Client: The target's only histidine sits on a helix, right beside a glutamate, in the site this antibody Fv faces. The protein is UPF0235 protein A2987_01395.

Target: MKIFVKVKPNSKEERLEKMDENNYSVWVKEKPREGRANLAAIKILAEHFGVSKSNVILLKGRTSKQKIFEIDKGIS

Starting Fv: VH: EVQLVESGGGLVQPGGSLRLSCAASGFTIKSKAMHWVRQAPGKGLEWVGAIIPRIRSTNYADSVKGRFTISADTSKNTAYLQMNSLRAEDTAVYYCARQDIEDKYSFLAYWGQGTLVTVSS VL: DIQMTQSPSSLSASVGDRVTITCRASQVINRWLAWYQQKPGKAPKLLIYAASTLQSGVPSRFSGSGSGTDFTLTISSLQPEDFATYYCQQLFNTPWTFGQGTKVEIK

Modelled complex:
């Protein structure tokens, strides 16, 4: 399943907001450098979808605040 | 020992409101997904929604979206179900349950005893 | 939404019988399926998760199989305490829907 995520770095609190089935906003405490915000977003998405972090795959937007993730719920 | 205790059920008129509580002990709810599941008299189980308190993630069944709100108070280790605009079809025993994860798969291993909500004139 | 259809809706069986209950998902859910037992006036009890993994403390006469859309709960030799209603649940996507239930009654 592909989802579109707005990542908001430098937040005081971690938070997830579902806009619709495929669109999310995620607030992370981390700064937007060296993939730290990306890793924090992956953790939050994994918790929300009930999967391991390895099943949350950043497909596009590594350096953009607007990102595309794949949520893999296969056997792997 | 993990325990979940629901409270706040009762008789309410259509269009009314009620707030249910799920008090947890033996674990901290902050980073756990907490679910509400209901069962109408003589009927099957229906998933209502869930919250992950740490990230304020909520999800709802379509049948309750816009009318029900799930929240949590981590200082009281308690989850809540605020039910507004109640209808006769909301009459059910309401359970809370804790989601666990093993080998990447989720399931509901711990359940409360349930609290009865009756919506009737 | 993913619909879960159980079959049969009810069945009658004797102690010692082999009982089979099926659950079908309206779309592929891989192994994101759990089975629960519920007795009157009680909360559901988890029996099986990940389609086939037996929960701790659940008797080995219970087993689960299937992957994808078709799943089976089997009780190899029915015991008096197994007369209950059984539910499947998918946890693949929200809403985490249940099957309608299968009531297992004494014959």
């Amino acid at each position: 399943m592909k989802i579109f995520v707005k990542v908001k770095p430098n937040s005081k609190e971690e938070r997830l907001e579902k806009m619709d089935e495929n669109n999310y906003s995620v607030w992370v405490k981390e700064k937007p450098r060296e993939g730290r915000a990306n890793l924090a977003a992956i953790k939050i998405l994994a918790e929300h979808f009930g999967v391991s972090k390895s099943n949350v795959i950043l497909l596009k937007g590594r350096t953009s605040k607007q990102k595309i993730f794949e949520i893999d719920k296969g056997i792997s | 020992e993990v325990q979940l205790v629901e409270s706040g059920g009762g008789l309410v008129q259509p269009g009314g409101s009620l707030r249910l509580s799920c008090a947890a002990s033996g674990f901290t709810i902050k980073s756990k997904a907490m679910h509400w599941v209901r069962q109408a008299p003589g009927k099957g189980l229906e998933w209502v929604g869930a919250i992950i308190p740490r990230i304020r993630s909520t999800n709802y069944a379509d049948s309750v979206k816009g009318r029900f709100t799930i929240s949590a108070d981590t200082s009281k280790n308690t989850a809540y179900l605020q039910m507004n605009s109640l209808r006769a079809e909301d009459t059910a025993v309401y359970y809370c349950a804790r989601q666990d994860i093993e080998d990447k798969y989720s399931f509901l291993a711990y359940w409360g005893q349930g609290t009865l909500v009756t919506v009737s004139s | 939404d993913i619909q879960m259809t159980q079959s049969p809706s009810s069945l009658s069986a004797s102690v010692g019988d082999r009982v089979t209950i099926t659950c079908r998902a309206s779309q592929v859910i891989n192994r994101w399926l759990a089975w629960y037992q519920q007795k009157p006036g009680k909360a559901p009890k988890l029996l099986i998760y990940a389609a086939s993994t037996l929960q701790s403390g659940v008797p080995s006469r219970f087993s689960g199989s299937g992957s994808g859309t078709d799943f089976t709960l089997t009780i190899s030799s029915l015991q008096p305490e197994d007369f209950a209603t059984y539910y499947c649940q998918q946890l693949f996507n929200t809403p985490w829907t249940f099957g309608q239930g299968t009531k297992v009654e004494i014959k």

Consultant: Every structure and outcome here comes from computer modelling, with nothing measured at the bench. Numbering runs sequentially along each chain. Antibody residues are marked VH or VL, and the rest, such as that histidine, His48, are the target's.

Client: Take VH Ile52→Leu/Ile55→Arg/Ser57→Asp with VL Leu91→Phe. In CDR-H2, VH Ile52 rests on Glu47, VH Ile55 touches Ile44 and hydrogen-bonds backbone to backbone with Leu16, and VH Ser57 bonds to His48. VL Leu91 grazes Lys73.

Consultant: The variant underperforms badly in silico and yields no reliable pose. Two new charges in a closely fitted loop may be the trouble, but no substitution is isolated.

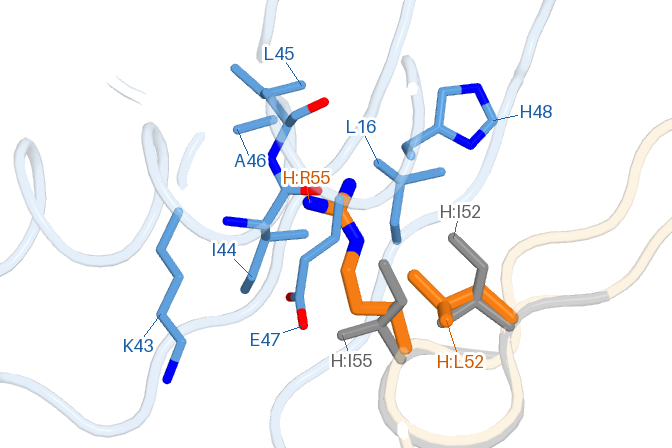
VH Ile55→Arg/Ile52→Leu overlaid on the incumbent's pose near target Leu16, Ile44 and Glu47, with old side chains gray, new ones orange and target residues blue. Dashes in these pictures mark polar contacts in a single prediction; only those that persist from model to model count as bonds in the text.

Client: What about VL Arg31→Trp/Asn93→Thr? The arginine lies against Ile75, and the asparagine brushes Met1 and Lys73.

Consultant: The calculation rates it level with the incumbent, which stays. The tryptophan only skims Gly74 and the threonine Lys73, while VH Lys104 meets Ser52 and VL Asn30 bonds to the Gly74 backbone. Gains and losses may cancel.

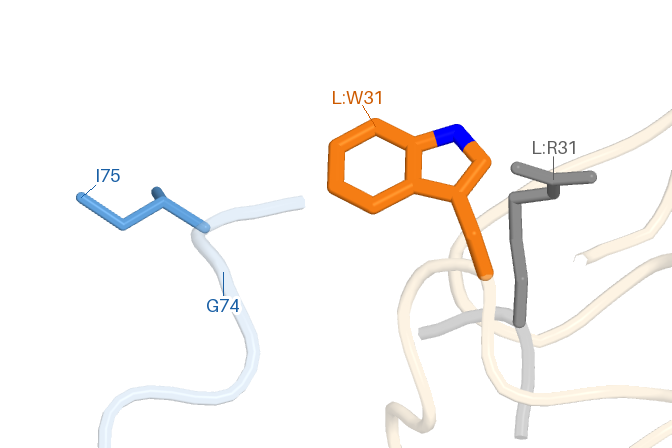
VL Arg31→Trp beside target Gly74 and Ile75.

Client: And VH Ile52→Ala/Ile55→Leu/Ser106→Asn with VL Phe92→Tyr? The isoleucines cover Glu47, Ile44 and Leu16, and VH Ser106 in CDR-H3 bonds to the Gly50 backbone. VL Phe92 leans on Lys73 and bonds to it through its own backbone.

Consultant: It comes out behind in the prediction. Alanine, asparagine and tyrosine preserve the old contacts. Leucine touches Ile44, Glu47 and His48 but drops the Leu16 bond, and VH Arg56 loses its salt bridge to Glu13. Those losses seem to outweigh the contacts gained elsewhere.

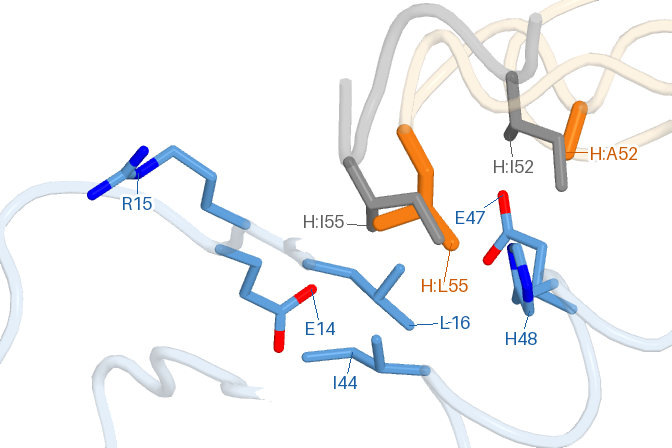
VH Ile55→Leu/Ile52→Ala with target Leu16, Ile44, Glu47 and His48.

Client: Consider VH Pro53→Leu/Arg54→Ser with VL Arg31→Asp/Trp32→Phe. The proline has no lasting contact, and VH Arg54 bridges Glu14 and Glu47. VL Arg31 touches Ile75, while VL Trp32 lies on Val51 and Lys73 and bonds to the latter's backbone.

Consultant: This is strongly disfavored by the calculation, with no dependable structure. Serine cannot form salt bridges and phenylalanine lacks tryptophan's ring NH, so both chains plausibly lose an anchor.

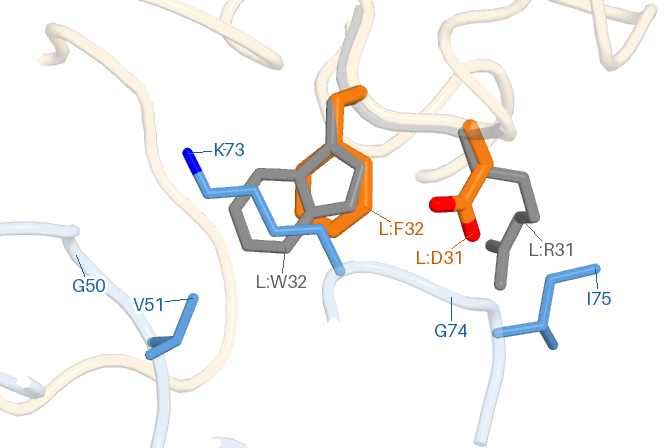
VL Trp32→Phe/Arg31→Asp placed on the incumbent's pose by target Val51, Lys73 and Ile75.

Client: How does VH Ile52→Thr/Asn59→Lys fare? The isoleucine sits on Glu47, and the asparagine just reaches Lys18 and His48.

Consultant: It underperforms in silico, and its placement is uncertain. Threonine offers less nonpolar surface to Glu47's carbon chain, which may matter, though the lysine could contribute too.

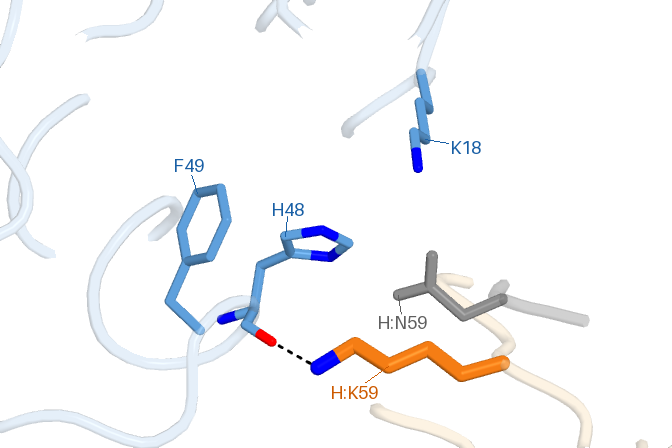
VH Asn59→Lys near target Lys18, His48 and Phe49.

Client: What of VH Arg56→His/Ser57→Ile? The arginine pairs with Glu13, the serine with His48.

Consultant: The prediction puts it far behind and settles on no pose. Histidine is shorter and mostly uncharged, and isoleucine has no hydroxyl, so both polar links are probably lost.

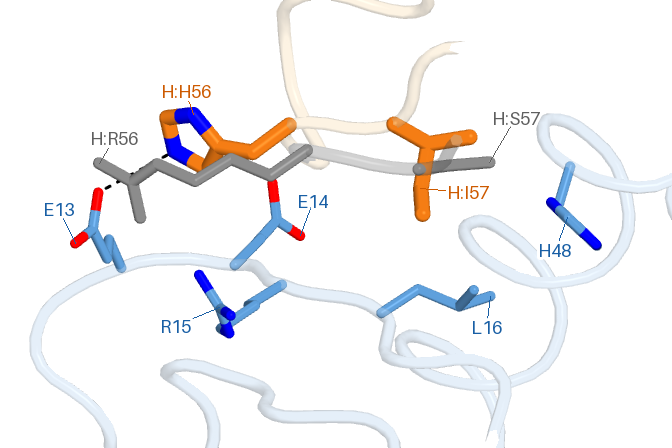
VH Arg56→His/Ser57→Ile with target Glu13, Arg15 and His48.

Client: Then VH Ile52→Phe/Ile55→Thr, replacing the residues that meet Glu47, Ile44 and Leu16?

Consultant: The calculation disfavors it. Phenylalanine spreads over Glu47 and His48, and threonine touches Arg15, Leu16 and Ile44, but the backbone bond to Leu16 disappears. Touching more residues apparently does not replace that pairing with the target's strand.

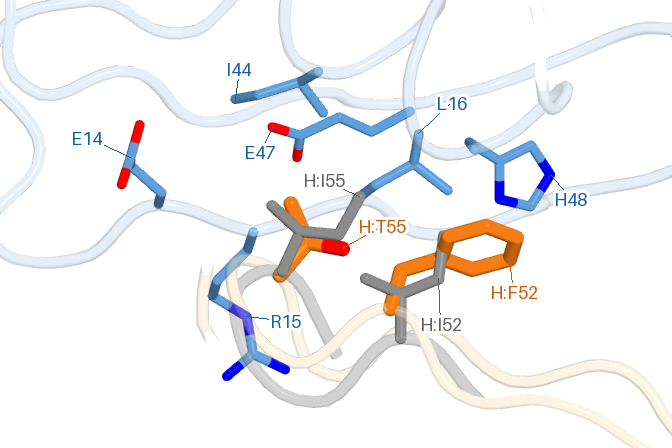
VH Ile55→Thr/Ile52→Phe among target Arg15, Leu16, Ile44, Glu47 and His48.

Client: Take VH Ile55→Pro/Ile101→Ser with VL Arg31→Lys/Thr94→Ile. VH Ile55 bonds to Leu16, VH Ile101 rests on Gly50, VL Arg31 touches Ile75, and VL Thr94 grazes Lys18.

Consultant: It underperforms by a wide margin in silico, with no trustworthy pose. Proline lacks a backbone NH and restricts the loop, which could disrupt the Leu16 pairing, but it is only one suspect.

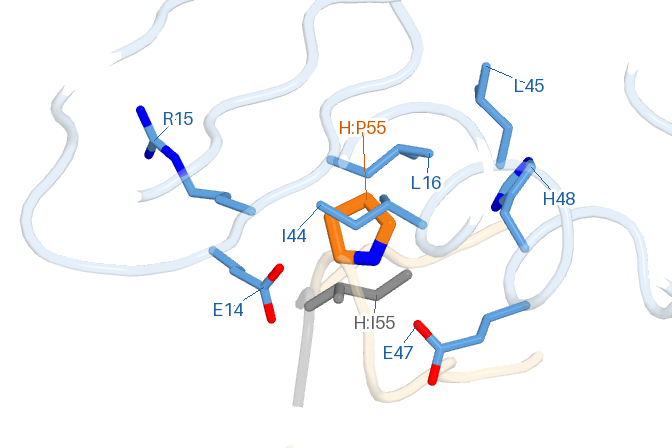
VH Ile55→Pro superimposed on the incumbent's pose near target Leu16 and Ile44.

Client: And VH Ile55→Asn/Tyr105→Trp with VL Leu91→Val/Thr94→Ala? Beyond the isoleucine's hold on Leu16 and Ile44, these residues only brush Gly74, Lys73 and Lys18, respectively.

Consultant: This one comes out behind, and the prediction cannot place it with confidence. A polar amide is probably a poor partner for hydrophobic Ile44, although the other substitutions may share the blame.

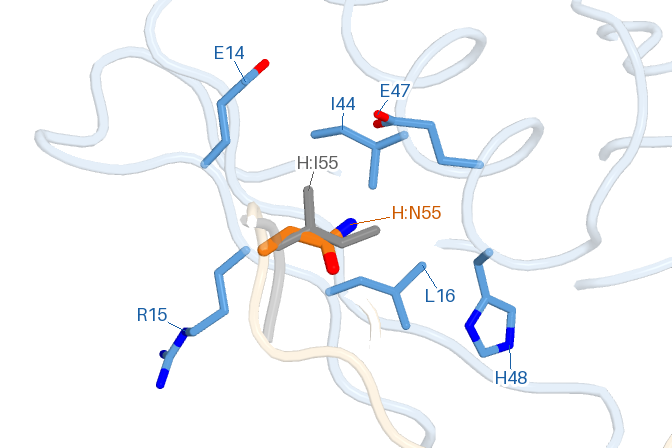
VH Ile55→Asn overlaid on the incumbent's pose by target Leu16 and Ile44.

Client: What about VH Ile101→Leu/Glu102→Ser in CDR-H3? The isoleucine rests on Gly50, and the glutamate has no steady partner.

Consultant: It outperforms the incumbent in silico and takes its place. Leucine lies against Val51 and Ser52, the serine stays free, and VH Ile55 picks up Arg15. Branching farther from the backbone may let leucine reach the nonpolar valine, though removing the glutamate's charge could also help.

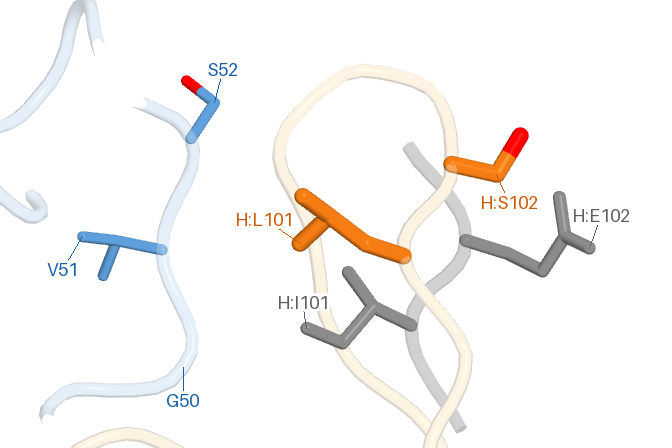
VH Ile101→Leu/Glu102→Ser beside target Gly50, Val51 and Ser52.

Client: From there, VH Leu101→Tyr/Ala109→Gly? The leucine touches Val51 and Ser52, and the alanine has no regular contact.

Consultant: The variant is disfavored by the calculation. Tyrosine meets Gly50 instead, and the glycine stays off the target. The ring may be too bulky to sit where leucine does.

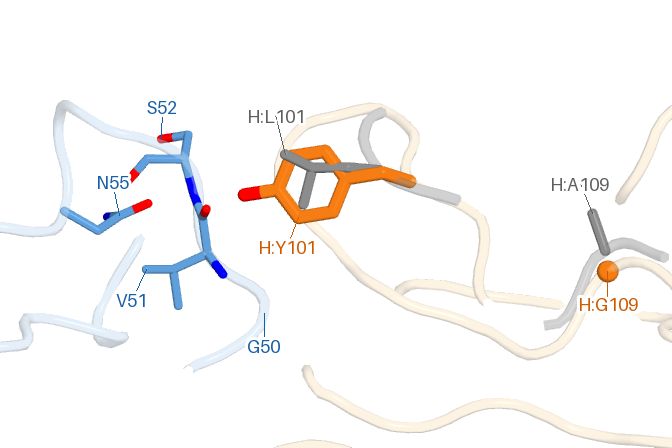
VH Leu101→Tyr/Ala109→Gly with target Gly50, Val51 and Ser52.

Client: How about VH Arg54→Ser/Ser106→Gln? The arginine bridges Glu14 and Glu47 despite nearby Lys43, and the serine bonds to the Gly50 backbone.

Consultant: It falls far behind in the prediction, without a credible pose. Both variants with serine at VH 54 fare this way, suggesting that the double salt bridge matters, though neither changes it alone.

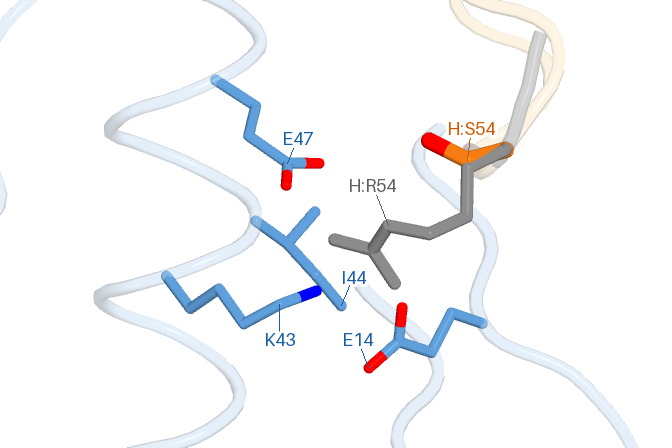
VH Arg54→Ser near target Glu14, Lys43 and Glu47.

Client: Consider VH Asn59→Arg/Ala109→Gly with VL Val28→His/Phe92→Ala. The asparagine skims His48, the alanine and valine have no steady contacts, and the phenylalanine leans on Lys73 while bonding to it through the backbone.

Consultant: The calculation strongly favors it, making it the incumbent. VH Arg59 lies along His48 and bonds to its backbone. VL Ala92 keeps the Lys73 bond without a ring, VL His28 brushes Gly74 and Ile75, and VH Gly109 remains free. VL Asn30 gains a bond to the Gly74 backbone, while VH Ile55 leaves Arg15.

Arginine's reach and multiple hydrogen-bond donors are an appealing explanation, since the equally positive lysine there belongs to a variant that falls behind. Still, no single substitution can take the credit.

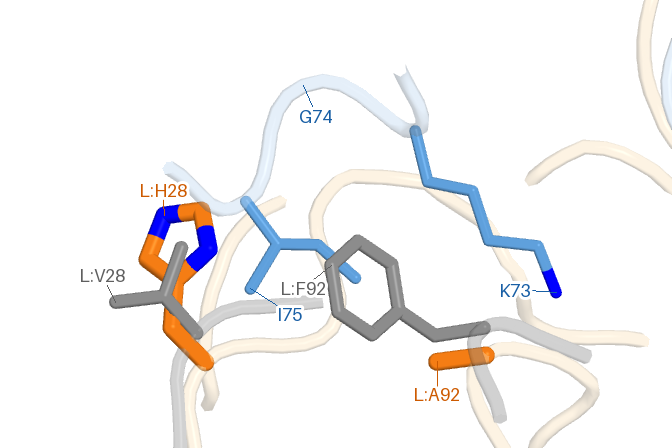
VL Phe92→Ala/Val28→His beside target Lys73, Gly74 and Ile75.

Client: What of VH Ile55→Leu with VL Ile29→Leu? The first holds Leu16 and Ile44, and the second grazes Ile75.

Consultant: It underperforms in silico. VH Leu55 touches Glu14 and Ile44 but again lacks the Leu16 bond, and VL Leu29 loses contact. Isoleucine's particular shape may position the backbone for that bond, as threonine does not keep it either.

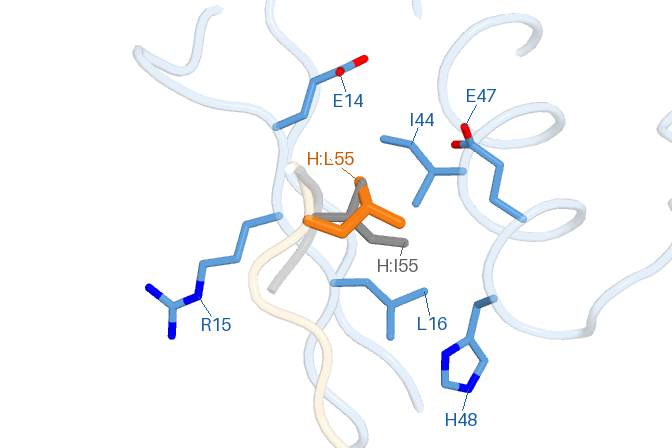
VH Ile55→Leu with target Glu14, Leu16 and Ile44.

Client: And VH Ile52→Pro/Arg56→Pro with VL Asn30→Tyr/Leu91→Arg? VH Ile52 rests on Glu47, and VH Arg56 pairs with Glu13 near Arg15. VL Asn30 bonds to the backbones of Lys73 and Gly74, and VL Leu91's backbone bonds to Lys73.

Consultant: It is heavily disfavored by the calculation, and no clear pose emerges. Two prolines could distort CDR-H2, tyrosine removes the bonding amide, and the new arginine brings positive charge toward Lys73.

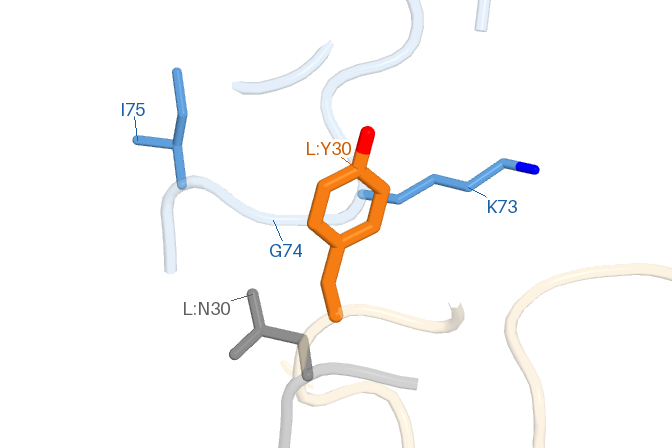
VL Asn30→Tyr near target Lys73, Gly74 and Ile75.

Client: What about VH Lys104→His/Ser106→His? The lysine brushes Ser52, Ser54 and Asn55, and the serine bonds to the Gly50 backbone.

Consultant: The prediction leaves it far behind, with its position unresolved. Space beside Gly50 may be limited: asparagine at VH 106 keeps the bond, whereas variants with the larger glutamine or histidine have no reliable pose.

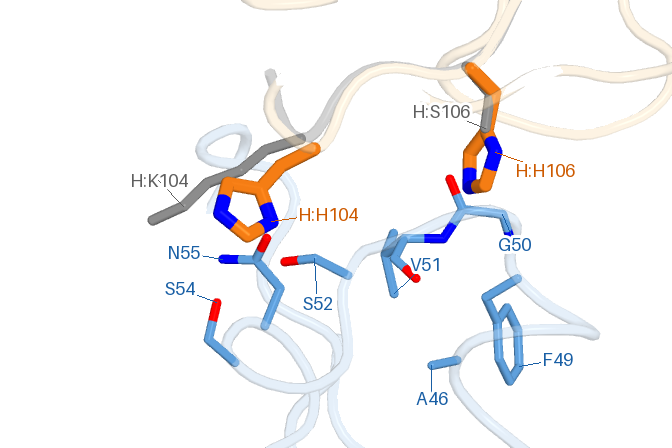
VH Ser106→His/Lys104→His placed on the incumbent's pose by target Gly50, Ser52, Ser54 and Asn55.

Client: Which design is best overall?

Consultant: The one carrying VH Asn59→Arg/Ile101→Leu/Glu102→Ser/Ala109→Gly and VL Val28→His/Phe92→Ala. It far outperforms the starting Fv in silico, with a confidently predicted interface.

Its sequence: VH: EVQLVESGGGLVQPGGSLRLSCAASGFTIKSKAMHWVRQAPGKGLEWVGAIIPRIRSTRYADSVKGRFTISADTSKNTAYLQMNSLRAEDTAVYYCARQDLSDKYSFLGYWGQGTLVTVSS VL: DIQMTQSPSSLSASVGDRVTITCRASQHINRWLAWYQQKPGKAPKLLIYAASTLQSGVPSRFSGSGSGTDFTLTISSLQPEDFATYYCQQLANTPWTFGQGTKVEIK

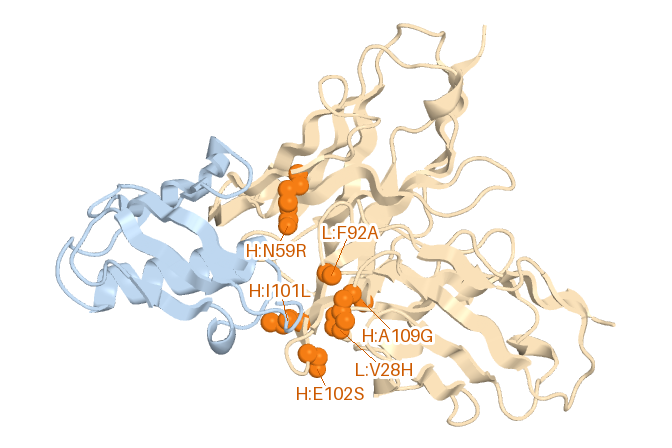
The whole final complex, with the target pale blue, the Fv pale orange and side chains that differ from the start as orange spheres.

Client: So what does this target want from a binder?

Consultant: In CDR-H2, the predictions favor arginines at VH 54 and 56 for Glu14, Glu47 and Glu13, and isoleucines at VH 52 and 55 to cover the helix and keep the Leu16 backbone bond. His48 suits a small hydroxyl at VH 57 and a long arginine at VH 59.

In CDR-H3, they favor leucine at VH 101 against Val51 and a small serine at VH 106 for the Gly50 backbone. Around Lys73 and Gly74, they favor tryptophan at VL 32, asparagine at VL 30, and backbone bonds from VL 91 and 92, where the latter needs no ring.

With the caveat that the substitutions all come in groups, the predictions argue against replacing those CDR-H2 isoleucines or arginines, adding prolines to that loop, or putting bulky side chains at VH 101 and 106.